Scientist: What surface is this nanobody meant to cover?

Colleague: A patch of strands and neighboring loops on a DUF1905 domain-containing protein from Micrococcales. All structures and outcomes here are computed, with no experiment to confirm them.

Scientist: The target sequence is MDLEVTGDIWYWRGPSPFHFVTVDDEGAEFLREIMREVTYGWGMIPVQARIGDTPYTTSLFPKNGGYIVPIKDAVRRAEELEDGDVVTISMTVTSSRWR

The starting nanobody is EVQLVESGGGLVQAGGSLRLFCAASGFTVSEDDMAWLRQAPGKRREWVALIAFFGMIGYADSVKDRFTISRDNAKNTVSLQMNSLKPEDTAIYFCARFADYYYDLWGQGTQVTVSS

Backbone model:
């Protein structure tokens, strides 16, 4: 299952500050429909993601009725991204597995 | 070596409280998603609570408002405060790390038994 998200990078100053992109309404609706099949808890959805030439693993996190995509610092540095930049993130949803 | 060790389980009367601890070694708990899961006799393992590496927290509906997950970065531990315990909370509680699409590291578990 593939999803593409485009949006502005924004900064969250929460307990551990981090950078995110918000999934648009159509993408969020798709994710809510599949969530119970793929989540590993709290409605989080594991993905294999890619920005530019840099692949990474992450999870999509529920927020305000939608979803947000974390951008790991190493990926942000590798793709020379900054707060406010518009970025496109290609993703493949994976099933969570229990061991 | 990389490991998780749970402690703090025991026997408690319904309505009581317990605090579970999960000590991590070989990695830093604040860099990964950390979770508590539980398994009651004859049941599948179920997710209870999670703290994301960036600090967002989620709970299963069955424990929301009764349980609190927290992280102590100085001690490299994750804790689960369990209040208003019910017999249905009786289970082995596991601390786990979620990485690369899987819960890839588990503790041995700690037994919590809630008597009516």
């Amino acid at each position: 299952m593939d999803l593409e998200v485009t949006g502005d990078i924004w900064y969250w100053r929460g307990p551990s500050p981090f950078h995110f992109v918000t999934v648009d309404d159509e993408g969020a609706e798709f994710l809510r429909e599949i969530m119970r099949e793929v989540t590993y808890g709290w409605g989080m959805i594991p993905v294999q993601a890619r920005i530019g030439d840099t692949p990474y693993t992450t999870s999509l996190f529920p927020k305000n009725g939608g979803y947000i995509v974390p951008i790991k610092d190493a990926v942000r540095r590798a793709e020379e991204l900054e707060d406010g930049d518009v970025v496109t993130i290609s993703m493949t949803v994976t099933s969570s597995r229990w061991r | 070596e990389v490991q998780l060790v749970e402690s703090g389980g025991g026997l408690v009367q319904a309505g009581g409280s317990l605090r579970l601890f999960c000590a991590a070694s070989g990695f830093t708990v604040s860099e990964d998603d950390m979770a508590w899961l539980r398994q009651a006799p004859g049941k599948r393992r179920e997710w209870v609570a999670l703290i994301a590496f960036f600090g967002m927290i989620g709970y299963a509906d069955s424990v929301k408002d009764r349980f609190t997950i927290s992280r102590d970065n100085a001690k490299n531990t994750v804790s689960l405060q369990m209040n208003s315990l019910k017999p249905e909370d009786t289970a082995i509680y596991f601390c786990a790390r979620f990485a690369d699409y899987y819960y890839d590291l588990w503790g041995q578990g700690t037994q919590v038994t809630v008597s009516s």

Numbering runs sequentially along each chain, without an antibody scheme. What about changing the binder's glycine 58 to aspartate in CDR2 and phenylalanine 98 to leucine in CDR3?

Colleague: The starting nanobody cannot be placed reliably on the target, so its contacts are unknown. This design underperforms in silico and is just as hard to place.

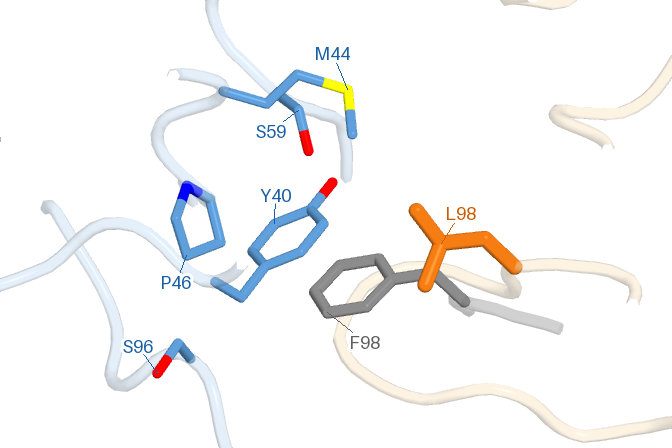
Phenylalanine 98 to leucine near target Tyr40 and Pro46, with old side chains gray, new ones orange and target residues blue. The close-ups each come from a single predicted structure, whose polar contacts are dashed; the text goes by what most predictions agree on, which may be fewer bonds.

Scientist: And aspartate 100 to leucine with tyrosine 103 to phenylalanine, both in CDR3?

Colleague: That is expected to hurt. Both remove polar groups, but no dependable contacts explain the result.

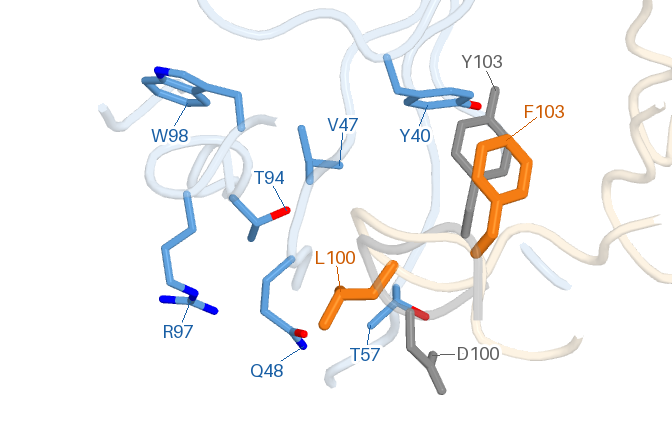
Aspartate 100 to leucine and tyrosine 103 to phenylalanine, with target Tyr40, Thr57 and Trp98.

Scientist: Methionine 56 to arginine in CDR2, with tyrosine 101 to aspartate in CDR3?

Colleague: The calculation disfavors this charged pair, and the placement stays uncertain.

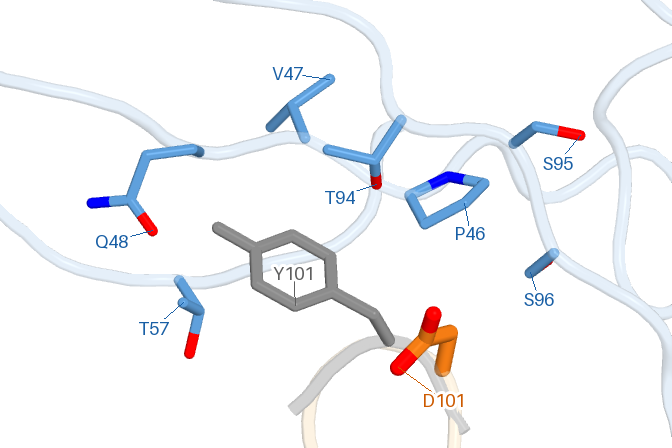
Tyrosine 101 to aspartate, with target Pro46, Gln48 and Thr57.

Scientist: What about phenylalanine 53 to asparagine in CDR2, with tyrosine 103 to phenylalanine?

Colleague: It is predicted to be damaging, again without a structure firm enough to say why.

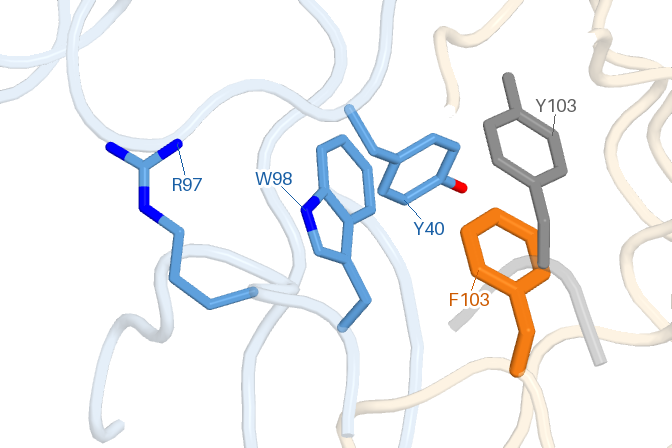
Tyrosine 103 to phenylalanine, with target Tyr40, Arg97 and Trp98.

Scientist: Isoleucine 57 to glutamate in CDR2, plus tyrosine 101 to tryptophan?

Colleague: These are predicted to be tolerated, with about the same result and no settled placement. The start remains the working design.

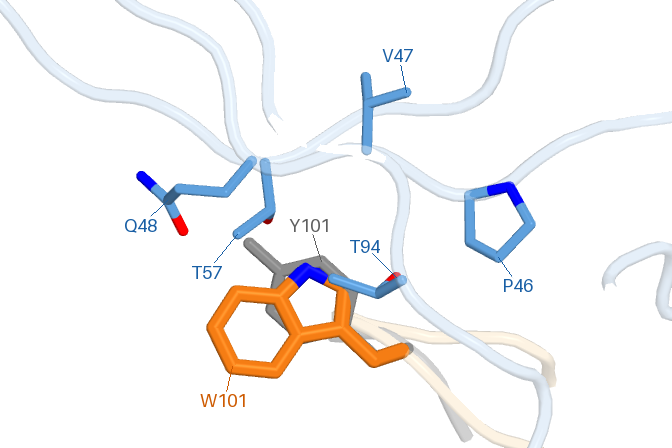
Tyrosine 101 to tryptophan, with target Pro46, Gln48 and Thr57.

Scientist: Leucine 50 to proline and phenylalanine 54 to asparagine, both in CDR2?

Colleague: The pair underperforms in silico. Proline can disrupt a strand, though the uncertain structure cannot show that.

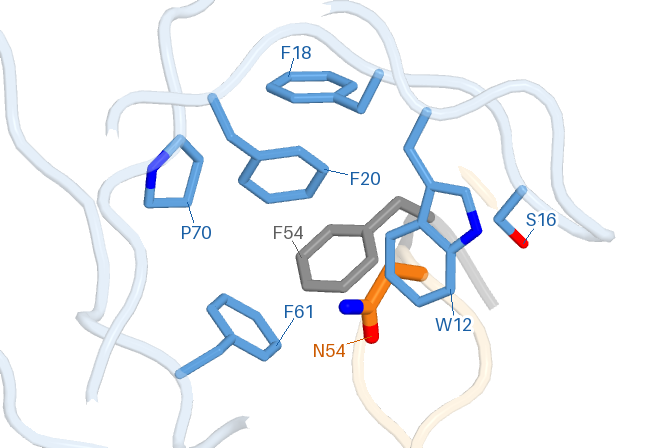
Phenylalanine 54 to asparagine, with target Trp12, Phe20 and Phe61.

Scientist: Suppose we change aspartate 33 to tryptophan in CDR1 and phenylalanine 98 to tryptophan.

Colleague: That is expected to hurt. The larger rings bring no trustworthy placement.

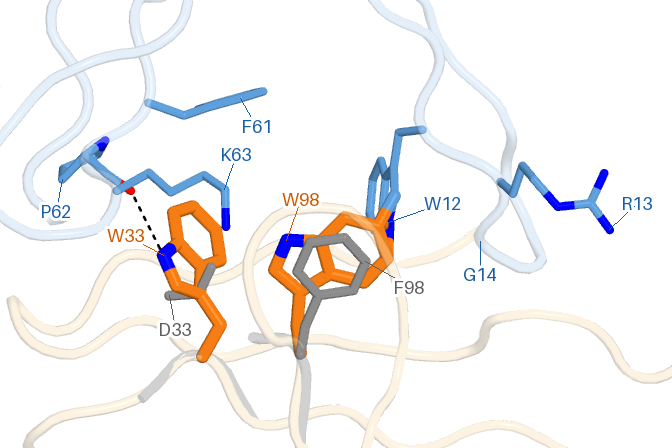
Aspartate 33 to tryptophan and phenylalanine 98 to tryptophan near target Trp12 and Phe61, with the old binder laid onto the new pose.

Scientist: And aspartate 33 to asparagine with phenylalanine 98 to serine?

Colleague: This is predicted to strengthen binding greatly and becomes the working design. The nanobody now has a definite placement: Asn33 rests against target Phe61, and Ser98 hydrogen-bonds to target Tyr40. Removing a charge beside a ring may help, as may a small polar group where phenylalanine, leucine and tryptophan could be too bulky. Neither substitution is isolated.

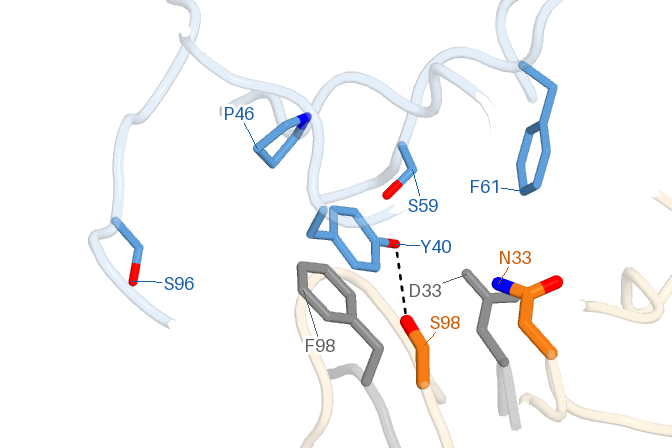
Aspartate 33 to asparagine and phenylalanine 98 to serine, with target Tyr40 and Phe61.

Scientist: From there, phenylalanine 53 to asparagine and phenylalanine 54 to glutamate?

Colleague: Phe53 lies against target Phe18, Phe61 and Pro70, and its backbone hydrogen-bonds to target Ser16. Phe54 meets target Trp12, Phe20, Phe61 and Ile68, with a backbone hydrogen bond to Trp12. The design is strongly disfavored by the calculation. The placement dissolves, probably because polar groups suit this hydrophobic cluster poorly.

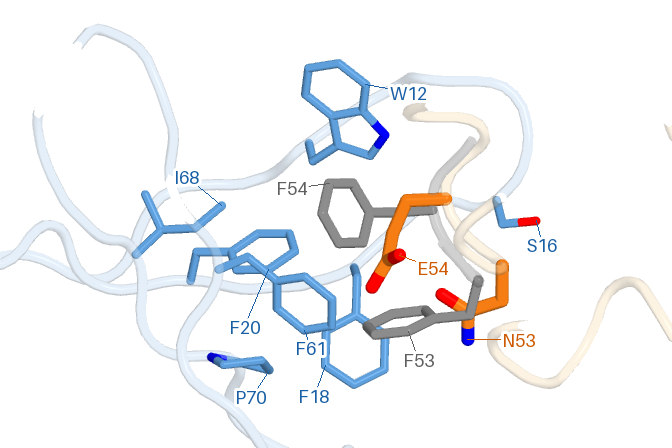
Phenylalanine 53 to asparagine and phenylalanine 54 to glutamate, laid onto the earlier design's pose near target Trp12, Phe18 and Phe61.

Scientist: How about phenylalanine 53 to leucine with methionine 56 to leucine?

Colleague: Phe53 sits in that cluster, while Met56 touches target Trp42 and Lys63. The pair is expected to hurt badly, and no reliable placement survives. Hydrophobicity alone seems insufficient; the flat ring or methionine's flexible reach may matter.

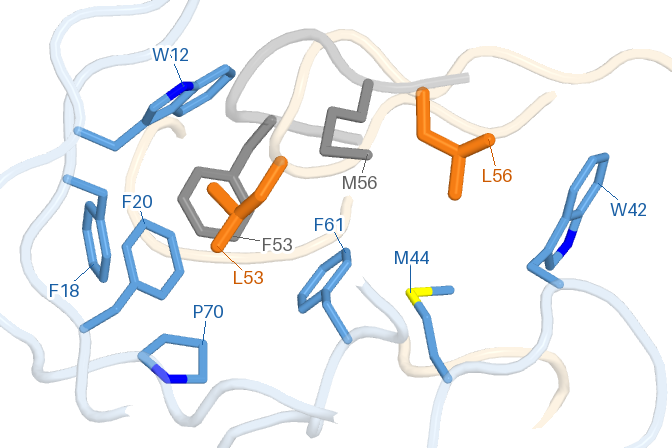
Phenylalanine 53 to leucine and methionine 56 to leucine, with target Phe18, Trp42 and Phe61.

Scientist: Phenylalanine 54 to leucine and tyrosine 101 to arginine?

Colleague: Phe54 is the other ring in the cluster, and Tyr101 covers target Tyr40, Pro46, Thr57 and Thr58. This is predicted to be very damaging. The placement is lost, perhaps because leucine fills the aromatic site poorly, though arginine could also be responsible.

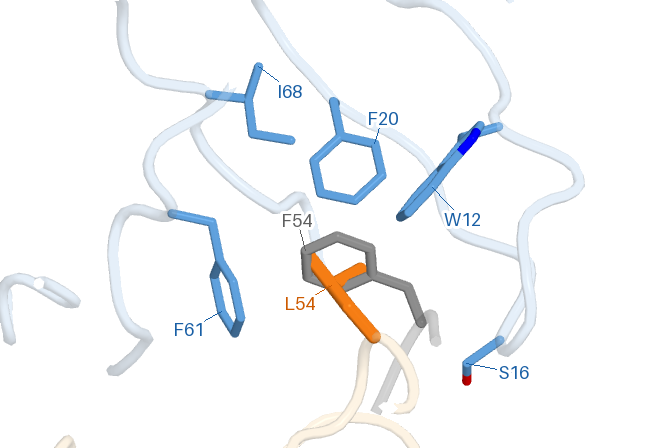
Phenylalanine 54 to leucine, with target Trp12, Phe20 and Phe61.

Scientist: What of tyrosine 102 to glycine in CDR3, with tyrosine 103 to phenylalanine?

Colleague: Tyr102 contacts target Tyr40, Pro46 and Trp98 and hydrogen-bonds along target residues 94 to 96. Tyr103 touches target Tyr40 and Trp98 and hydrogen-bonds to Tyr40's backbone. The design underperforms heavily in silico. Gly102 only grazes the target, while Phe103 keeps its ring contacts but loses the hydrogen bond. The missing hydroxyl or a floppier loop could explain it.

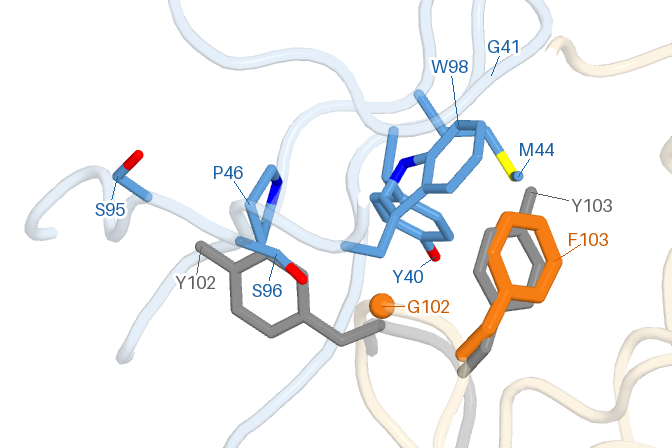
Tyrosine 102 to glycine and tyrosine 103 to phenylalanine, with target Tyr40, Ser96 and Trp98.

Scientist: Asparagine 33 to leucine and isoleucine 57 to threonine?

Colleague: Asn33 touches target Phe61, and Ile57 just brushes target Trp42. These are predicted to weaken binding sharply. Thr57 stays peripheral and Leu33 adds target Met44, but the binder's Ala52 loses target Phe61, and Phe54 loses target Ile68 and its bond to Trp12. Leucine may displace CDR2.

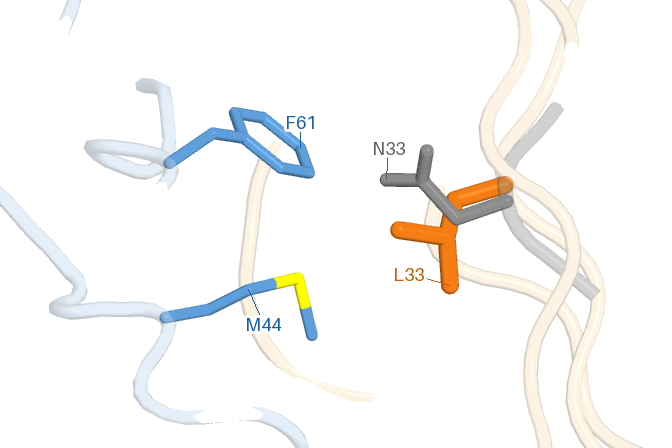
Asparagine 33 to leucine, with target Met44 and Phe61.

Scientist: Phenylalanine 53 to tyrosine with aspartate 100 to leucine?

Colleague: Phe53 spans target Phe18, Phe61 and Pro70. Asp100 forms a salt bridge with target Lys72 and hydrogen bonds to target Thr57 and Ser59. The calculation strongly disfavors the pair. Tyr53 keeps only Phe18, Phe54 shifts, and Leu100 makes only glancing contact. Losing aspartate's polar network is a plausible cause.

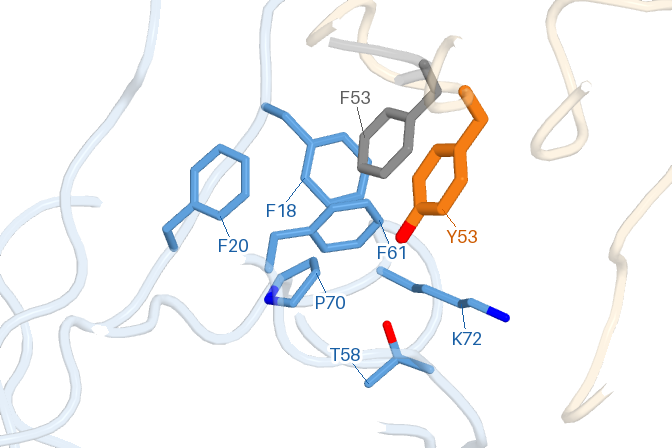
Phenylalanine 53 to tyrosine, with target Phe18, Phe61 and Pro70.

Scientist: And leucine 50 to phenylalanine with methionine 56 to valine?

Colleague: Both touch target Trp42, with Leu50 also reaching target Met44, and Met56 target Lys63. This is expected to hurt a great deal. The placement becomes unreliable; a ring may crowd position 50, or valine may be too short.

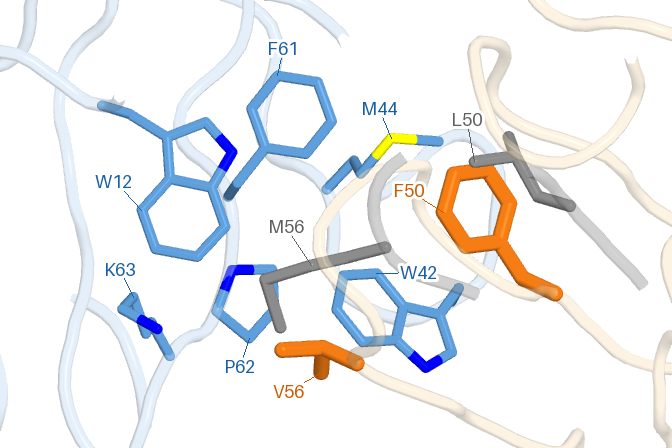
Leucine 50 to phenylalanine and methionine 56 to valine, with target Trp42, Met44 and Lys63.

Scientist: Tyrosine 101 to threonine and tyrosine 102 to arginine?

Colleague: Both rings contact target Tyr40 and Pro46, and Tyr102 makes those hydrogen bonds along the target's tail. The design outperforms in silico and becomes the working design. Thr101 retains target Pro46, Thr57 and Thr58 and adds a backbone hydrogen bond to target Ser96, while Asp100's backbone gains one to target Tyr40. Arg102 hardly touches anything. The loop may settle better without both rings, and Tyr102's many contacts appear dispensable, so they alone cannot explain the glycine design.

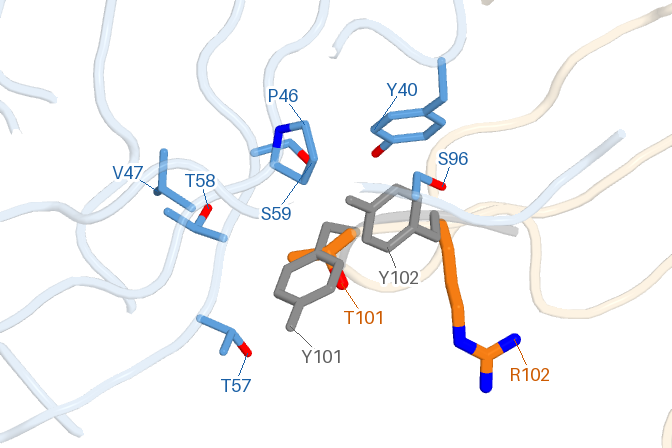
Tyrosine 101 to threonine and tyrosine 102 to arginine, with target Tyr40, Pro46 and Ser96.

Scientist: Then threonine 101 to proline with arginine 102 to lysine?

Colleague: Thr101 lies by target Pro46 and Thr57, and Arg102 skims target Tyr40 and Ser96. The pair is predicted to be highly damaging. Pro101 trades the Ser96 hydrogen bond for one to target Tyr40, Lys102 bonds to target Ser95's backbone, and Phe53 loses target Phe61. Proline may constrain the loop awkwardly, but the contacts give no clear explanation.

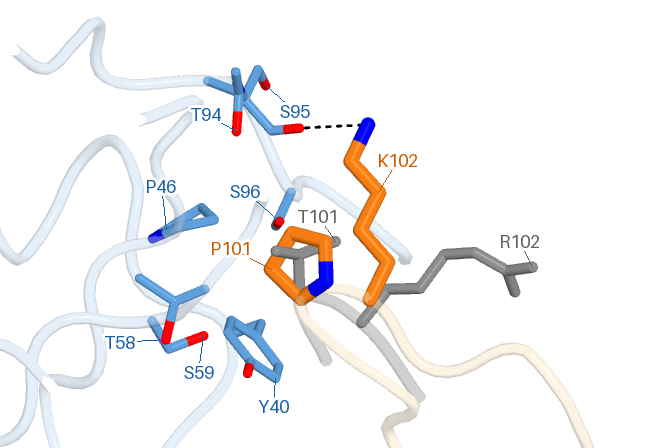
Threonine 101 to proline and arginine 102 to lysine, with target Tyr40, Pro46 and Ser95.

Scientist: Glutamate 31 to aspartate in CDR1, with asparagine 33 to leucine?

Colleague: Glu31 has no consistent partner, and Asn33 touches target Phe61. The design underperforms badly in silico. Asp31 finds no partner either. Leu33 again adds target Met44, while Ala52 and Phe53 lose target Phe61. The repeated pattern suggests that leucine disturbs CDR2.

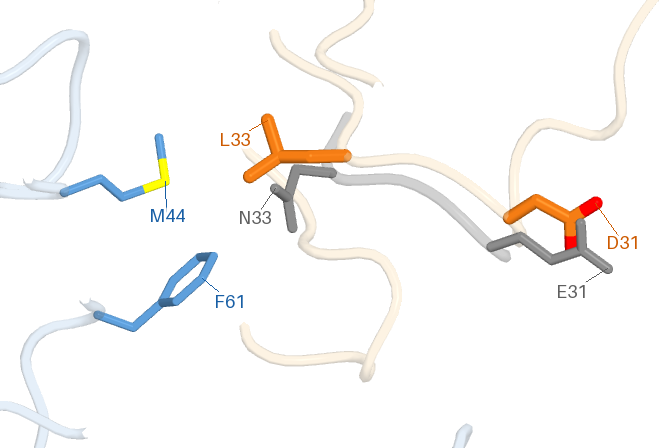
Glutamate 31 to aspartate and asparagine 33 to leucine, with target Met44 and Phe61.

Scientist: What about phenylalanine 53 to tyrosine with threonine 101 to leucine?

Colleague: Phe53 touches target Phe18, Phe61 and Pro70; Thr101 touches target Pro46, Thr57 and Thr58 and bonds to Ser96. This is predicted to be advantageous and becomes the working design. Tyr53 keeps only Phe18, and Leu101 keeps Pro46 and Thr57. Phe54 swaps its Trp12 hydrogen bond for one to target Ser16's backbone, while Met56 leaves target Trp42 for Phe20 and Ile68. Repacked CDR2 or leucine's nonpolar fit may be responsible. Since tyrosine is acceptable here, losing Asp100 more likely explains the earlier Tyr53 result.

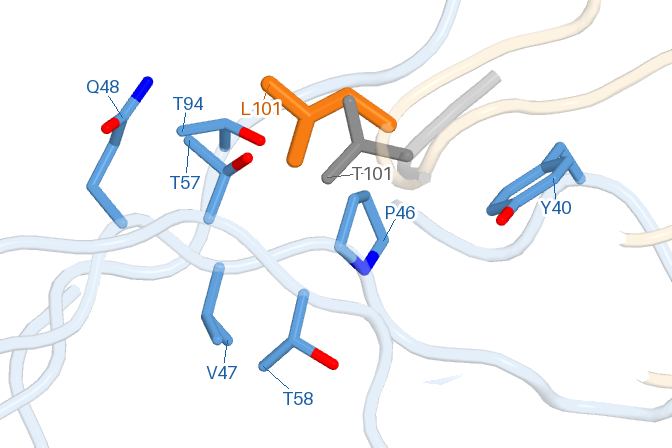
Threonine 101 to leucine, with target Pro46, Thr57 and Thr58.

Scientist: Which design is best overall?

Colleague: That last one, carrying Asn33, Tyr53, Ser98, Leu101 and Arg102. It has a confidently modelled interface and far outperforms the start in silico.

Its sequence is EVQLVESGGGLVQAGGSLRLFCAASGFTVSEDNMAWLRQAPGKRREWVALIAYFGMIGYADSVKDRFTISRDNAKNTVSLQMNSLKPEDTAIYFCARSADLRYDLWGQGTQVTVSS

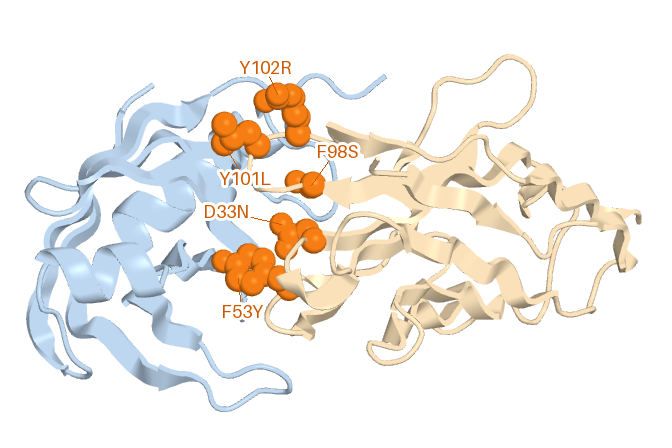
The final complex, with the target pale blue, the binder pale orange and side chains that differ from the start as orange spheres.

Scientist: So what does this target want from a binder?

Colleague: The predictions favor aromatic rings at binder positions 53 and 54, with flexible Met56, against the target's cluster of Trp12, Phe18, Phe20 and Phe61. Leu50 and framework Trp47 cover target Trp42, and framework Leu37, Arg45 and Trp106 meet target Trp98.

In CDR3, they favor small, polar Ser98 and the hydroxyl-bearing Tyr103 beside target Tyr40, acidic Asp100 facing target Lys72, and threonine or leucine at 101 against target Pro46. Position 102 needs little direct contact, and neutral, polar asparagine suits 33.

They argue against bulk at 98, leucine at 33 or 100, proline at 101, glycine at 102, and losing the rings at 53 and 54 or the hydroxyl at 103. Because the substitutions come in pairs, each of these preferences remains an inference.